# Minibinder interface with a Streptomyces lipocalin-like protein

The target was a lipocalin-like domain-containing protein from Streptomyces, possibly a single domain of it. The site comprised its N-terminal segment and short helix, nearby strands and loops, and its C-terminus.

Target sequence: MDKASQPTADPLLLAGTWKLLSLTSTEKGETTHPLGEDAHGQIMYTMDGCLSAQIGGSGGYIGYAGRYEFHNDVVVHHTIVGSTPQWENAALSRTVEFRDGLLILRAEPSNGLPAVTVVWKRLGR

Starting minibinder, 91 residues: MMQAIRAFLIENLSEEEDERFLNGLMDFREEQKRRGLGGPAKSPEEAIAFYNRLLNFMLDFWRENGMTSAYESLREQKPEFMAAARRALAQ

Co-folded model of the target and the binder:
């Protein structure tokens, strides 16, 4: 693991605890809530490259933890444990947008899966 | 050094002040990208320049937004932050 200083503002923005505001999927212009409109959760990133994400709702539960890399507005979640085989030992790429105090993570459509947008609000450093 | 800056933010900003600062820091990040300065530093000199830009942004933001305590505290500590950064990069 590279501990060398990487002087960008990214660690100060990403590291911390974030509360789920929404998890939506868009397909053919239709927006759905795969885990239900009641989806709630938390994601945590540490300065030294660890992450943990837990999201639940009436439509299911997604949980995983591991490490992350963040470069060029893309974060990759390298999971070592997950709530189902889909989420374990995976490399999950998300585009990152920081806007209006929010962390917005988007997964591109792939392998027949629709685009997903997850919006997070900061709870604390 | 980034962990030291994070520790400073935790110690010197209230929750409300930090929420406002987060918005400013997001804007700072976007401005660095527009200037072509958004990637990792490629030399010690670029790293020092980045730290100087970040600390000056923090001072300016806090002064402009009435966060006088954080401003005064960082103004006093900035020389040591910069000296520590230079020592770390000289090794």
């Amino acid at each position: 693991m590279d501990k060398a200083s990487q002087p960008t503002a990214d660690p100060l923005l990403l590291a911390g605890t974030w509360k789920l505001l929404s998890l939506t999927s868009t397909e053919k212009g239709e927006t759905t809530h795969p885990l239900g409109e009641d989806a709630h959760g938390q994601i945590m990133y540490t300065m030294d490259g660890c992450l943990s994400a837990q999201i639940g709702g009436s439509g299911g539960y997604i949980g995983y933890a591991g490490r992350y890399e963040f470069h060029n507005d893309v974060v990759v979640h390298h999971t070592i444990v997950g709530s189902t085989p889909q989420w374990e030992n995976a490399a999950l790429s998300r585009t990152v947008e920081f806007r209006d105090g929010l962390l917005i993570l988007r997964a591109e459509p792939s392998n027949g899966l629709p685009a997903v947008t997850v919006v997070w609000k900061r709870l604390g450093r | 050094m980034m962990q030291a800056i994070r520790a400073f933010l935790i110690e010197n900003l209230s929750e409300e002040e930090d929420e406002r600062f987060l918005n400013g820091l997001m804007d700072f990040r976007e401005e660095q990208k527009r200037r072509g300065l958004g990637g990792p530093a490629k030399s010690p000199e670029e790293a020092i320049a980045f730290y100087n830009r970040l600390l000056n942004f923090m001072l300016d933001f806090w002064r402009e937004n009435g966060m006088t305590s954080a401003y005064e505290s960082l103004r006093e500590q900035k020389p040591e932050f910069m000296a520590a950064a230079r020592r770390a990069l000289a090794q």

All structures and binding outcomes here were computed, and none was measured. A script chose the substitutions, all in the binder. Each mutant was compared with the parent, the best design up to that point, and replaced it only if predicted to be better.

## The binder loop and helical contacts

The first mutant combined G39E and P40F in a binder loop. G39 had grazed target T8, and P40 had rested on target Q6. The result was a predicted loss of affinity. F40 still met Q6, while E39 only brushed target P7, T8, N72 and D73. A carboxylate near D73 may have been unfavorable, as may removing glycine and proline, which both shape loops.

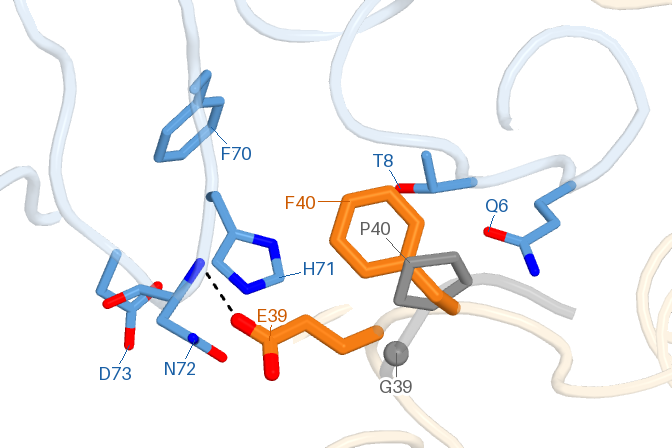
G39E and P40F near target Q6, T8, N72 and D73, with old side chains gray, new ones orange and target residues blue. Throughout, dashed lines are the polar contacts of just the one model drawn; some don't hold up in repeat predictions, and the text doesn't count them.

I48V in helix 3 and E80R in helix 4 replaced residues with no steady target contact. Scored against the target, the mutant showed essentially no change in predicted affinity, and the parent stayed. The new residues also remained off the interface, which probably explains the tolerance.

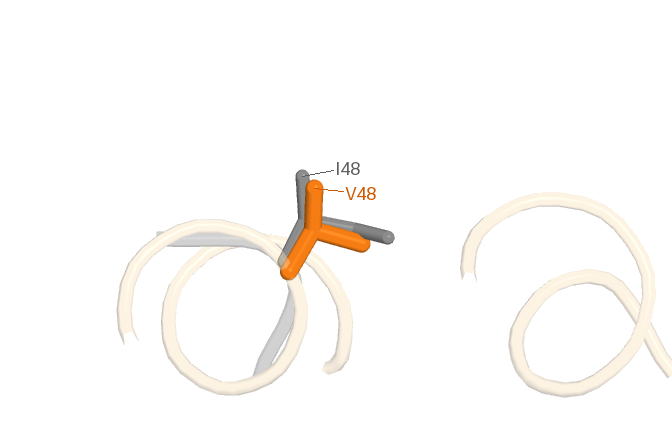
I48V, with no target residue close enough to be drawn.

I10R in helix 1 and D18S in helix 2 changed two residues lying against target R125, with which D18 formed a salt bridge. The model said the pair weakened the interface. R10 scarcely reached R125, S18 made no steady contact, and binder R6 and L9 also let go of it. Removing an acid and adding a positive charge likely made this pocket inhospitable to arginine.

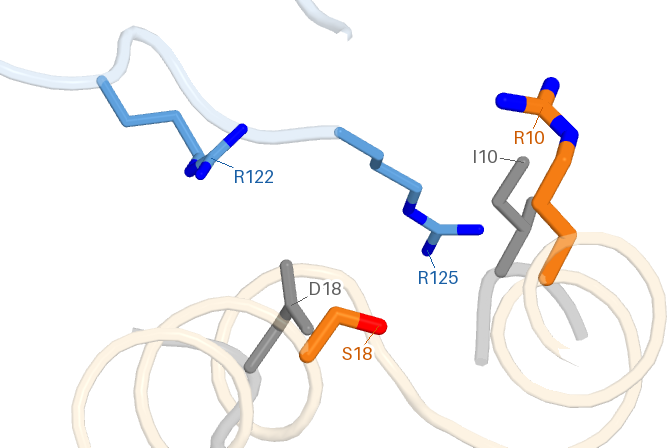
I10R and D18S beside target R122 and R125.

Q3M and R6H both lay in helix 1. The old residues touched target M47, and R6 also lay along target R125 and hydrogen-bonded to its backbone. The mutant was predicted to engage the target less strongly than the parent did. M3 kept M47, and H6 touched target L12, M47 and R125 but lacked the hydrogen bond, perhaps because histidine is shorter. Binder E30 also came near the like charge of target D73.

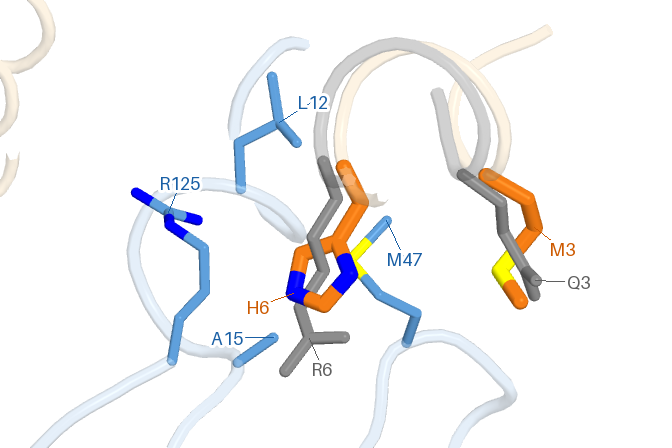
Q3M and R6H near target L12, M47 and R125.

L9S in helix 1 came with E15D in helix 2. L9 had packed against target R125, while E15 had only skimmed target L123. Predicted recognition was far poorer than in the parent. The complex could not be modelled with confidence, so no new contacts could be read. Serine may have removed nonpolar support for both the helix bundle and R125, though E15D could have contributed.

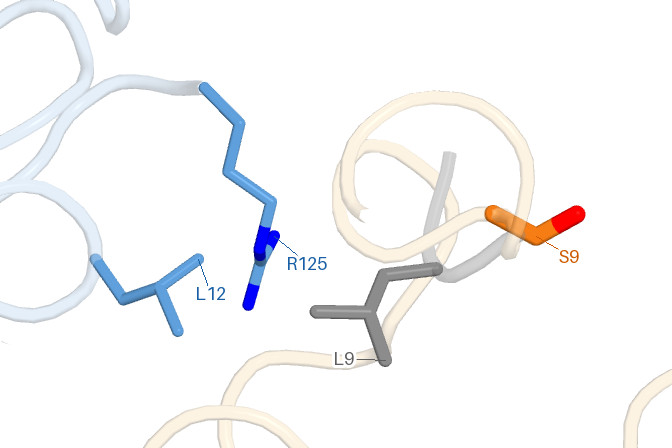
L9S near target L12 and R125.

## Around the target's N-terminal segment and helix

G39S in the loop accompanied F50M in helix 3. G39 had grazed target T8, and F50 had covered target P7 and T8. Predicted affinity rose, and this mutant became the parent. S39 made no steady contact and M50 lay on P7, while binder M2 gained packing on target Q6 and binder R29 on target D10. Flexible methionine may have accommodated the segment better than a rigid ring, although the two substitutions were not separated.

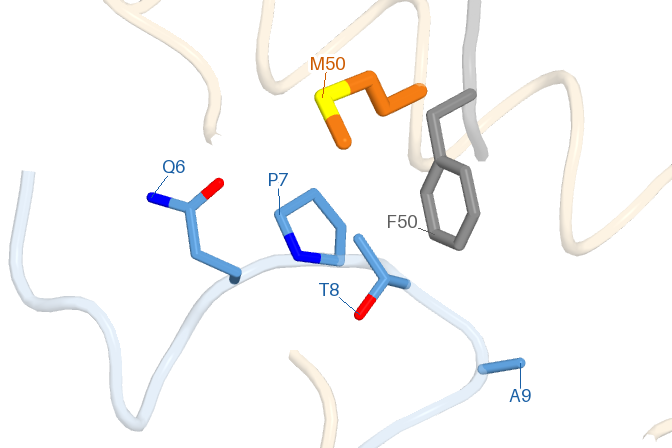
F50M beside target Q6, P7, T8 and A9.

P40R and M50F replaced a loop proline touching target Q6 and the methionine on target P7. The mutant showed a large loss in computed affinity. R40 found no steady partner, and F50 touched P7 and T8, but binder M2 lost Q6 and P7. Either the missing proline or the restored ring could have unsettled the segment.

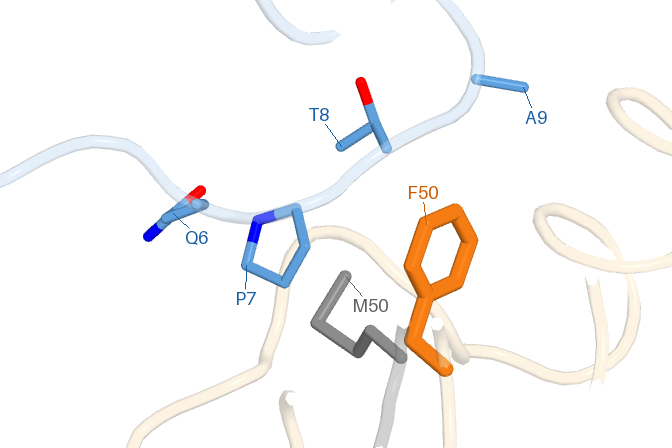
M50F beside target Q6, P7, T8 and A9.

L22Y and R29N changed helix 2. L22 had touched target L13, G101 and R122; R29 had lain on target L13 and F98 and formed salt bridges with target D10 and D73. According to the model, the interface weakened. Y22 reached target W18 and hydrogen-bonded to the L13 backbone, and N29 hydrogen-bonded to D10. New salt bridges, from binder D18 to R122 and binder K33 to D10, apparently did not make up for losses that included both of R29's.

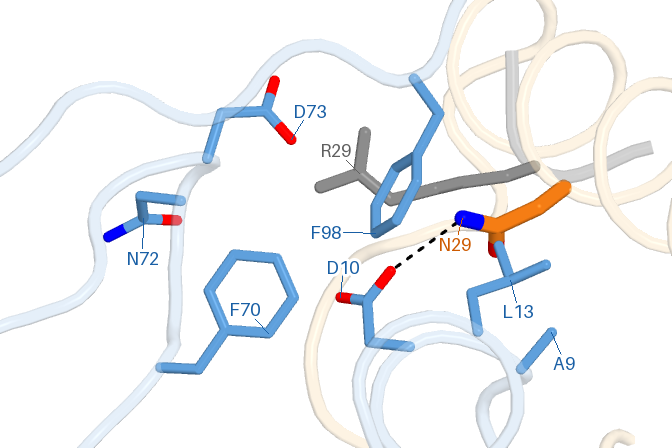
R29N among target A9, D10, L13, D73 and F98.

M1L at the binder's N-terminus was paired with M50F. M1 had lightly touched target P7, and M50 had packed on it. The mutant was expected to engage the target far less strongly than the parent did. L1 made no steady contact, F50 spread over target P7, T8 and A9, and binder M2 again lost Q6 and P7. This repeat with a different partner pointed toward phenylalanine as a liability, without isolating it.

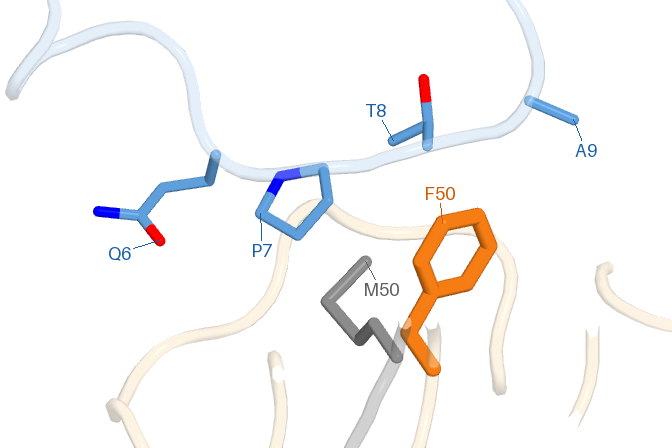
M50F against target Q6, P7, T8 and A9.

N23M in helix 2 came with L89Y in helix 4. N23 had hydrogen-bonded to the backbone of target G101, and L89 had touched the target's own M1. Predicted recognition improved over the parent, and both substitutions were carried forward. M23 traded the hydrogen bond for packing on target D100 and G101. Y89 lay on target A4 and P7 and hydrogen-bonded to the backbone of target S5. Tyrosine's ring and hydroxyl plausibly secured the segment, but M23 may have mattered too.

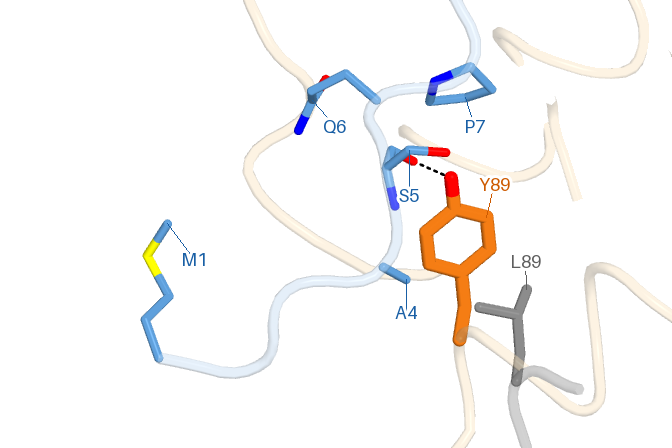
L89Y near target M1, A4, S5, Q6 and P7.

M50I in helix 3 and A88T in helix 4 followed. In this parent, M50 touched target P7 and T8, and A88 just reached target A4. Predicted affinity was about level, so neither was kept. I50 preserved both contacts, T88 made no steady one, and binder Y89 lost A4. Position 50 seemed to accept another nonaromatic hydrophobic side chain.

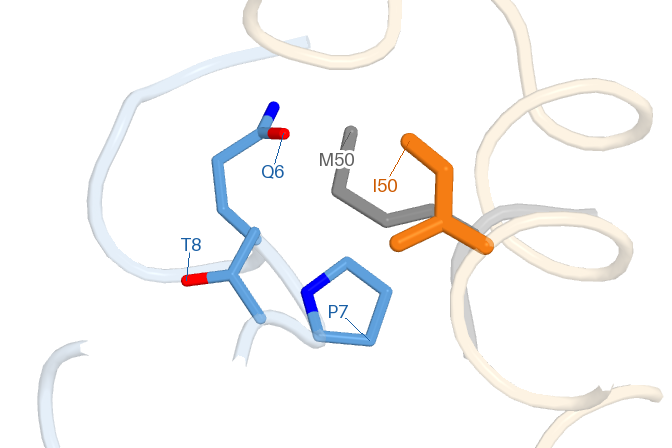
M50I beside target Q6, P7 and T8.

## Helix 2 and the neighboring binder surface

L25V in helix 2 was combined with A41L in the loop. L25 had rested on target A9, L12 and L13, and A41 had made a backbone hydrogen bond to target Q6. Against the target, the mutant showed a steep drop in predicted affinity. Those contacts survived, and L41 added packing on target Q6, P7 and T8. However, binder R6 lost its hydrogen bond to target R125, and binder I10 lost contact with it. A shorter side chain at one position and a bulkier one at the other may have shifted the binder.

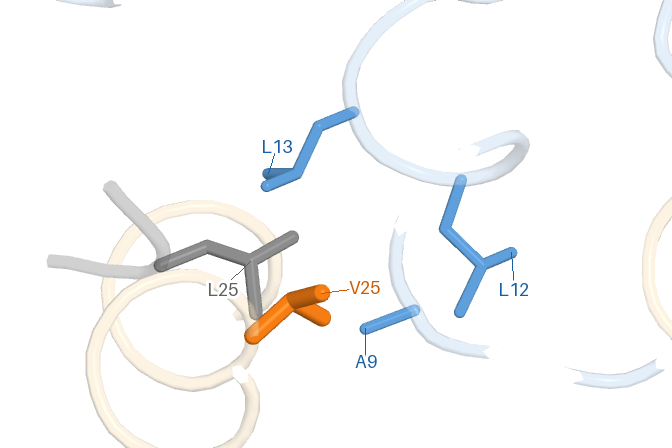
L25V facing target A9, L12 and L13.

I5L in helix 1 accompanied R29W in helix 2. I5 had touched target L12. R29 had paired with target D10 and D73, lain on target L13 and F98, and hydrogen-bonded to the backbone of target N72. The model indicated a much weaker interface. L5 kept L12, while W29 hydrogen-bonded to D10 and touched target L13, F70, D73, V96 and F98. Both salt bridges vanished, and binder M26 lost target R99 and L102. As with asparagine, a neutral side chain appeared to serve this acidic patch poorly.

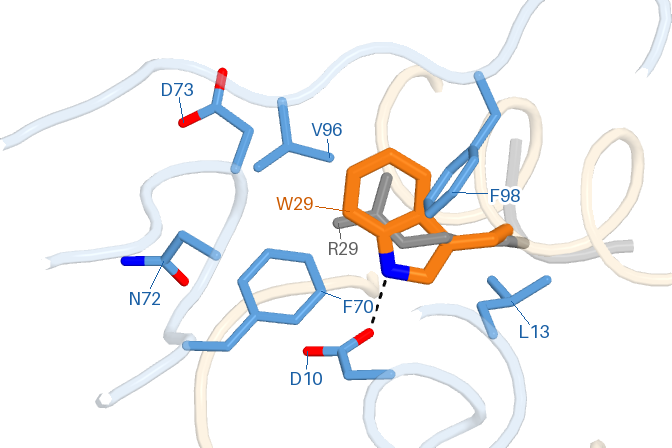
R29W among target D10, L13, F70, D73, V96 and F98.

A47F and L54N lay in helix 3. A47 had sat against target P7, and L54 had grazed target P7, T8 and L12. The mutant was predicted to engage the target much less strongly than the parent did. No reliable binding arrangement emerged. Phenylalanine may have crowded P7, or asparagine may have disrupted nonpolar packing within the binder.

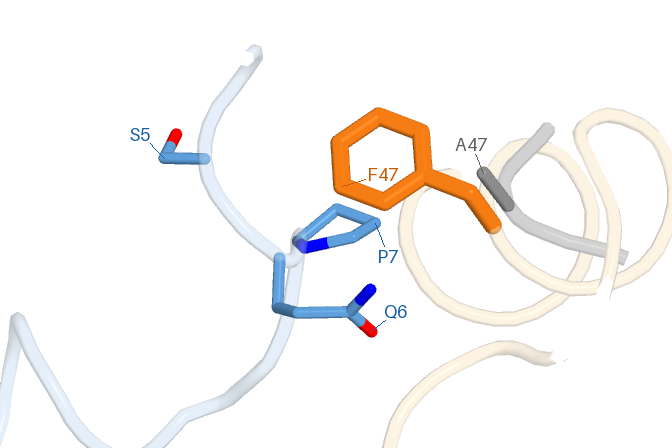
A47F near target S5, Q6 and P7, with the mutant laid onto the parent's pose.

E15K and F21W altered helix 2, where E15 had no steady target contact and F21 only brushed target R125. Modelled recognition was far poorer than in the parent. The binder adopted a different pose, in which neither new residue held the target steadily. The contacts did not explain the shift.

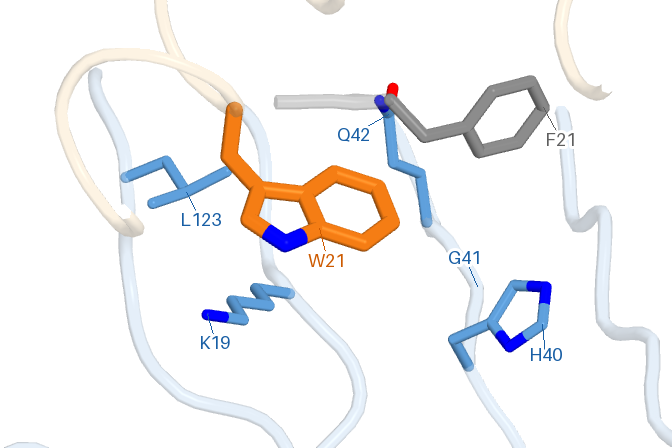
F21W near target K19, H40, Q42 and L123, with the parent laid onto the new pose.

D18E in helix 2 came with A41G in the loop. D18 had formed a salt bridge with target R125, and A41 a backbone hydrogen bond with target Q6. Predicted affinity fell sharply. E18 kept the salt bridge, but G41 lost steady contact and binder L9 left R125. Glycine may have loosened the loop, or the longer acid may have displaced R125.

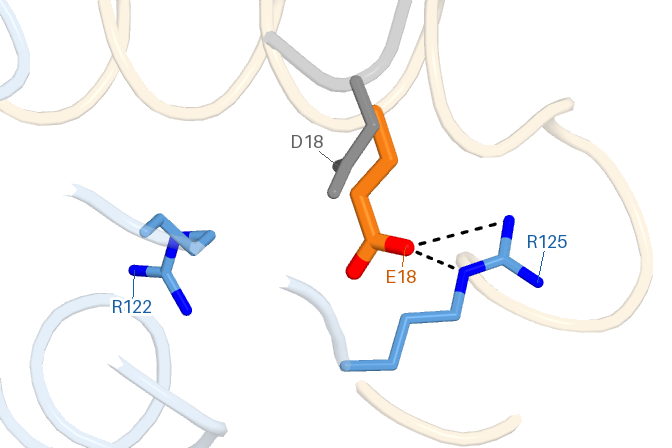
D18E beside target R122 and R125.

## What the target favored

The best design carried N23M, G39S, F50M and L89Y. It ranked far above the start, with a confidently predicted interface.

Final sequence: MMQAIRAFLIENLSEEEDERFLMGLMDFREEQKRRGLGSPAKSPEEAIAMYNRLLNFMLDFWRENGMTSAYESLREQKPEFMAAARRAYAQ

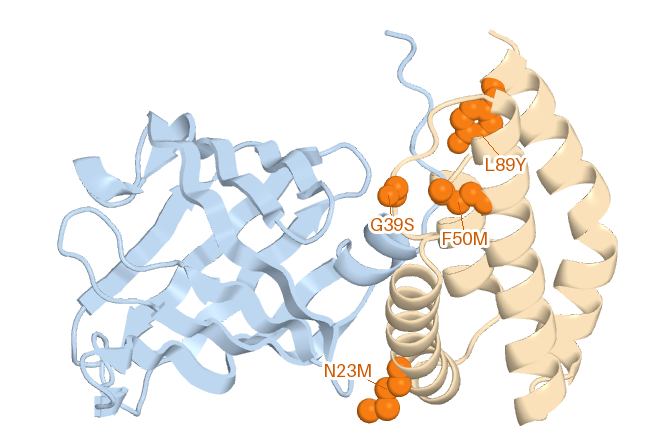
The final complex, with the target pale blue, the binder pale orange and side chains differing from the start as orange spheres.

Because substitutions came in pairs, preferences at single positions remained inferences. Around target A4 to T8, the predictions favored a nonaromatic hydrophobic residue at binder position 50 (methionine or isoleucine), tyrosine at 89, proline at 40 and alanine at 41 and 47. They favored nonpolar binder M2, I5, L22, L25 and M26 over target L12 and L13, with binder M23 against target D100 and G101.

Charge pairing flanked this nonpolar center. The predictions favored arginine at binder position 29 for target D10 and D73, supported by binder K33. At target R125, they favored aspartate at binder position 18, a backbone hydrogen bond from binder R6, and aliphatic packing from binder L9 and I10.

The changes to avoid, on these predictions, were neutralizing binder position 29, stripping the acid or nonpolar support around target R125, placing phenylalanine at binder position 47 or 50, and resizing binder A41. Extra local contacts were a poor guide when they came at the cost of these interactions.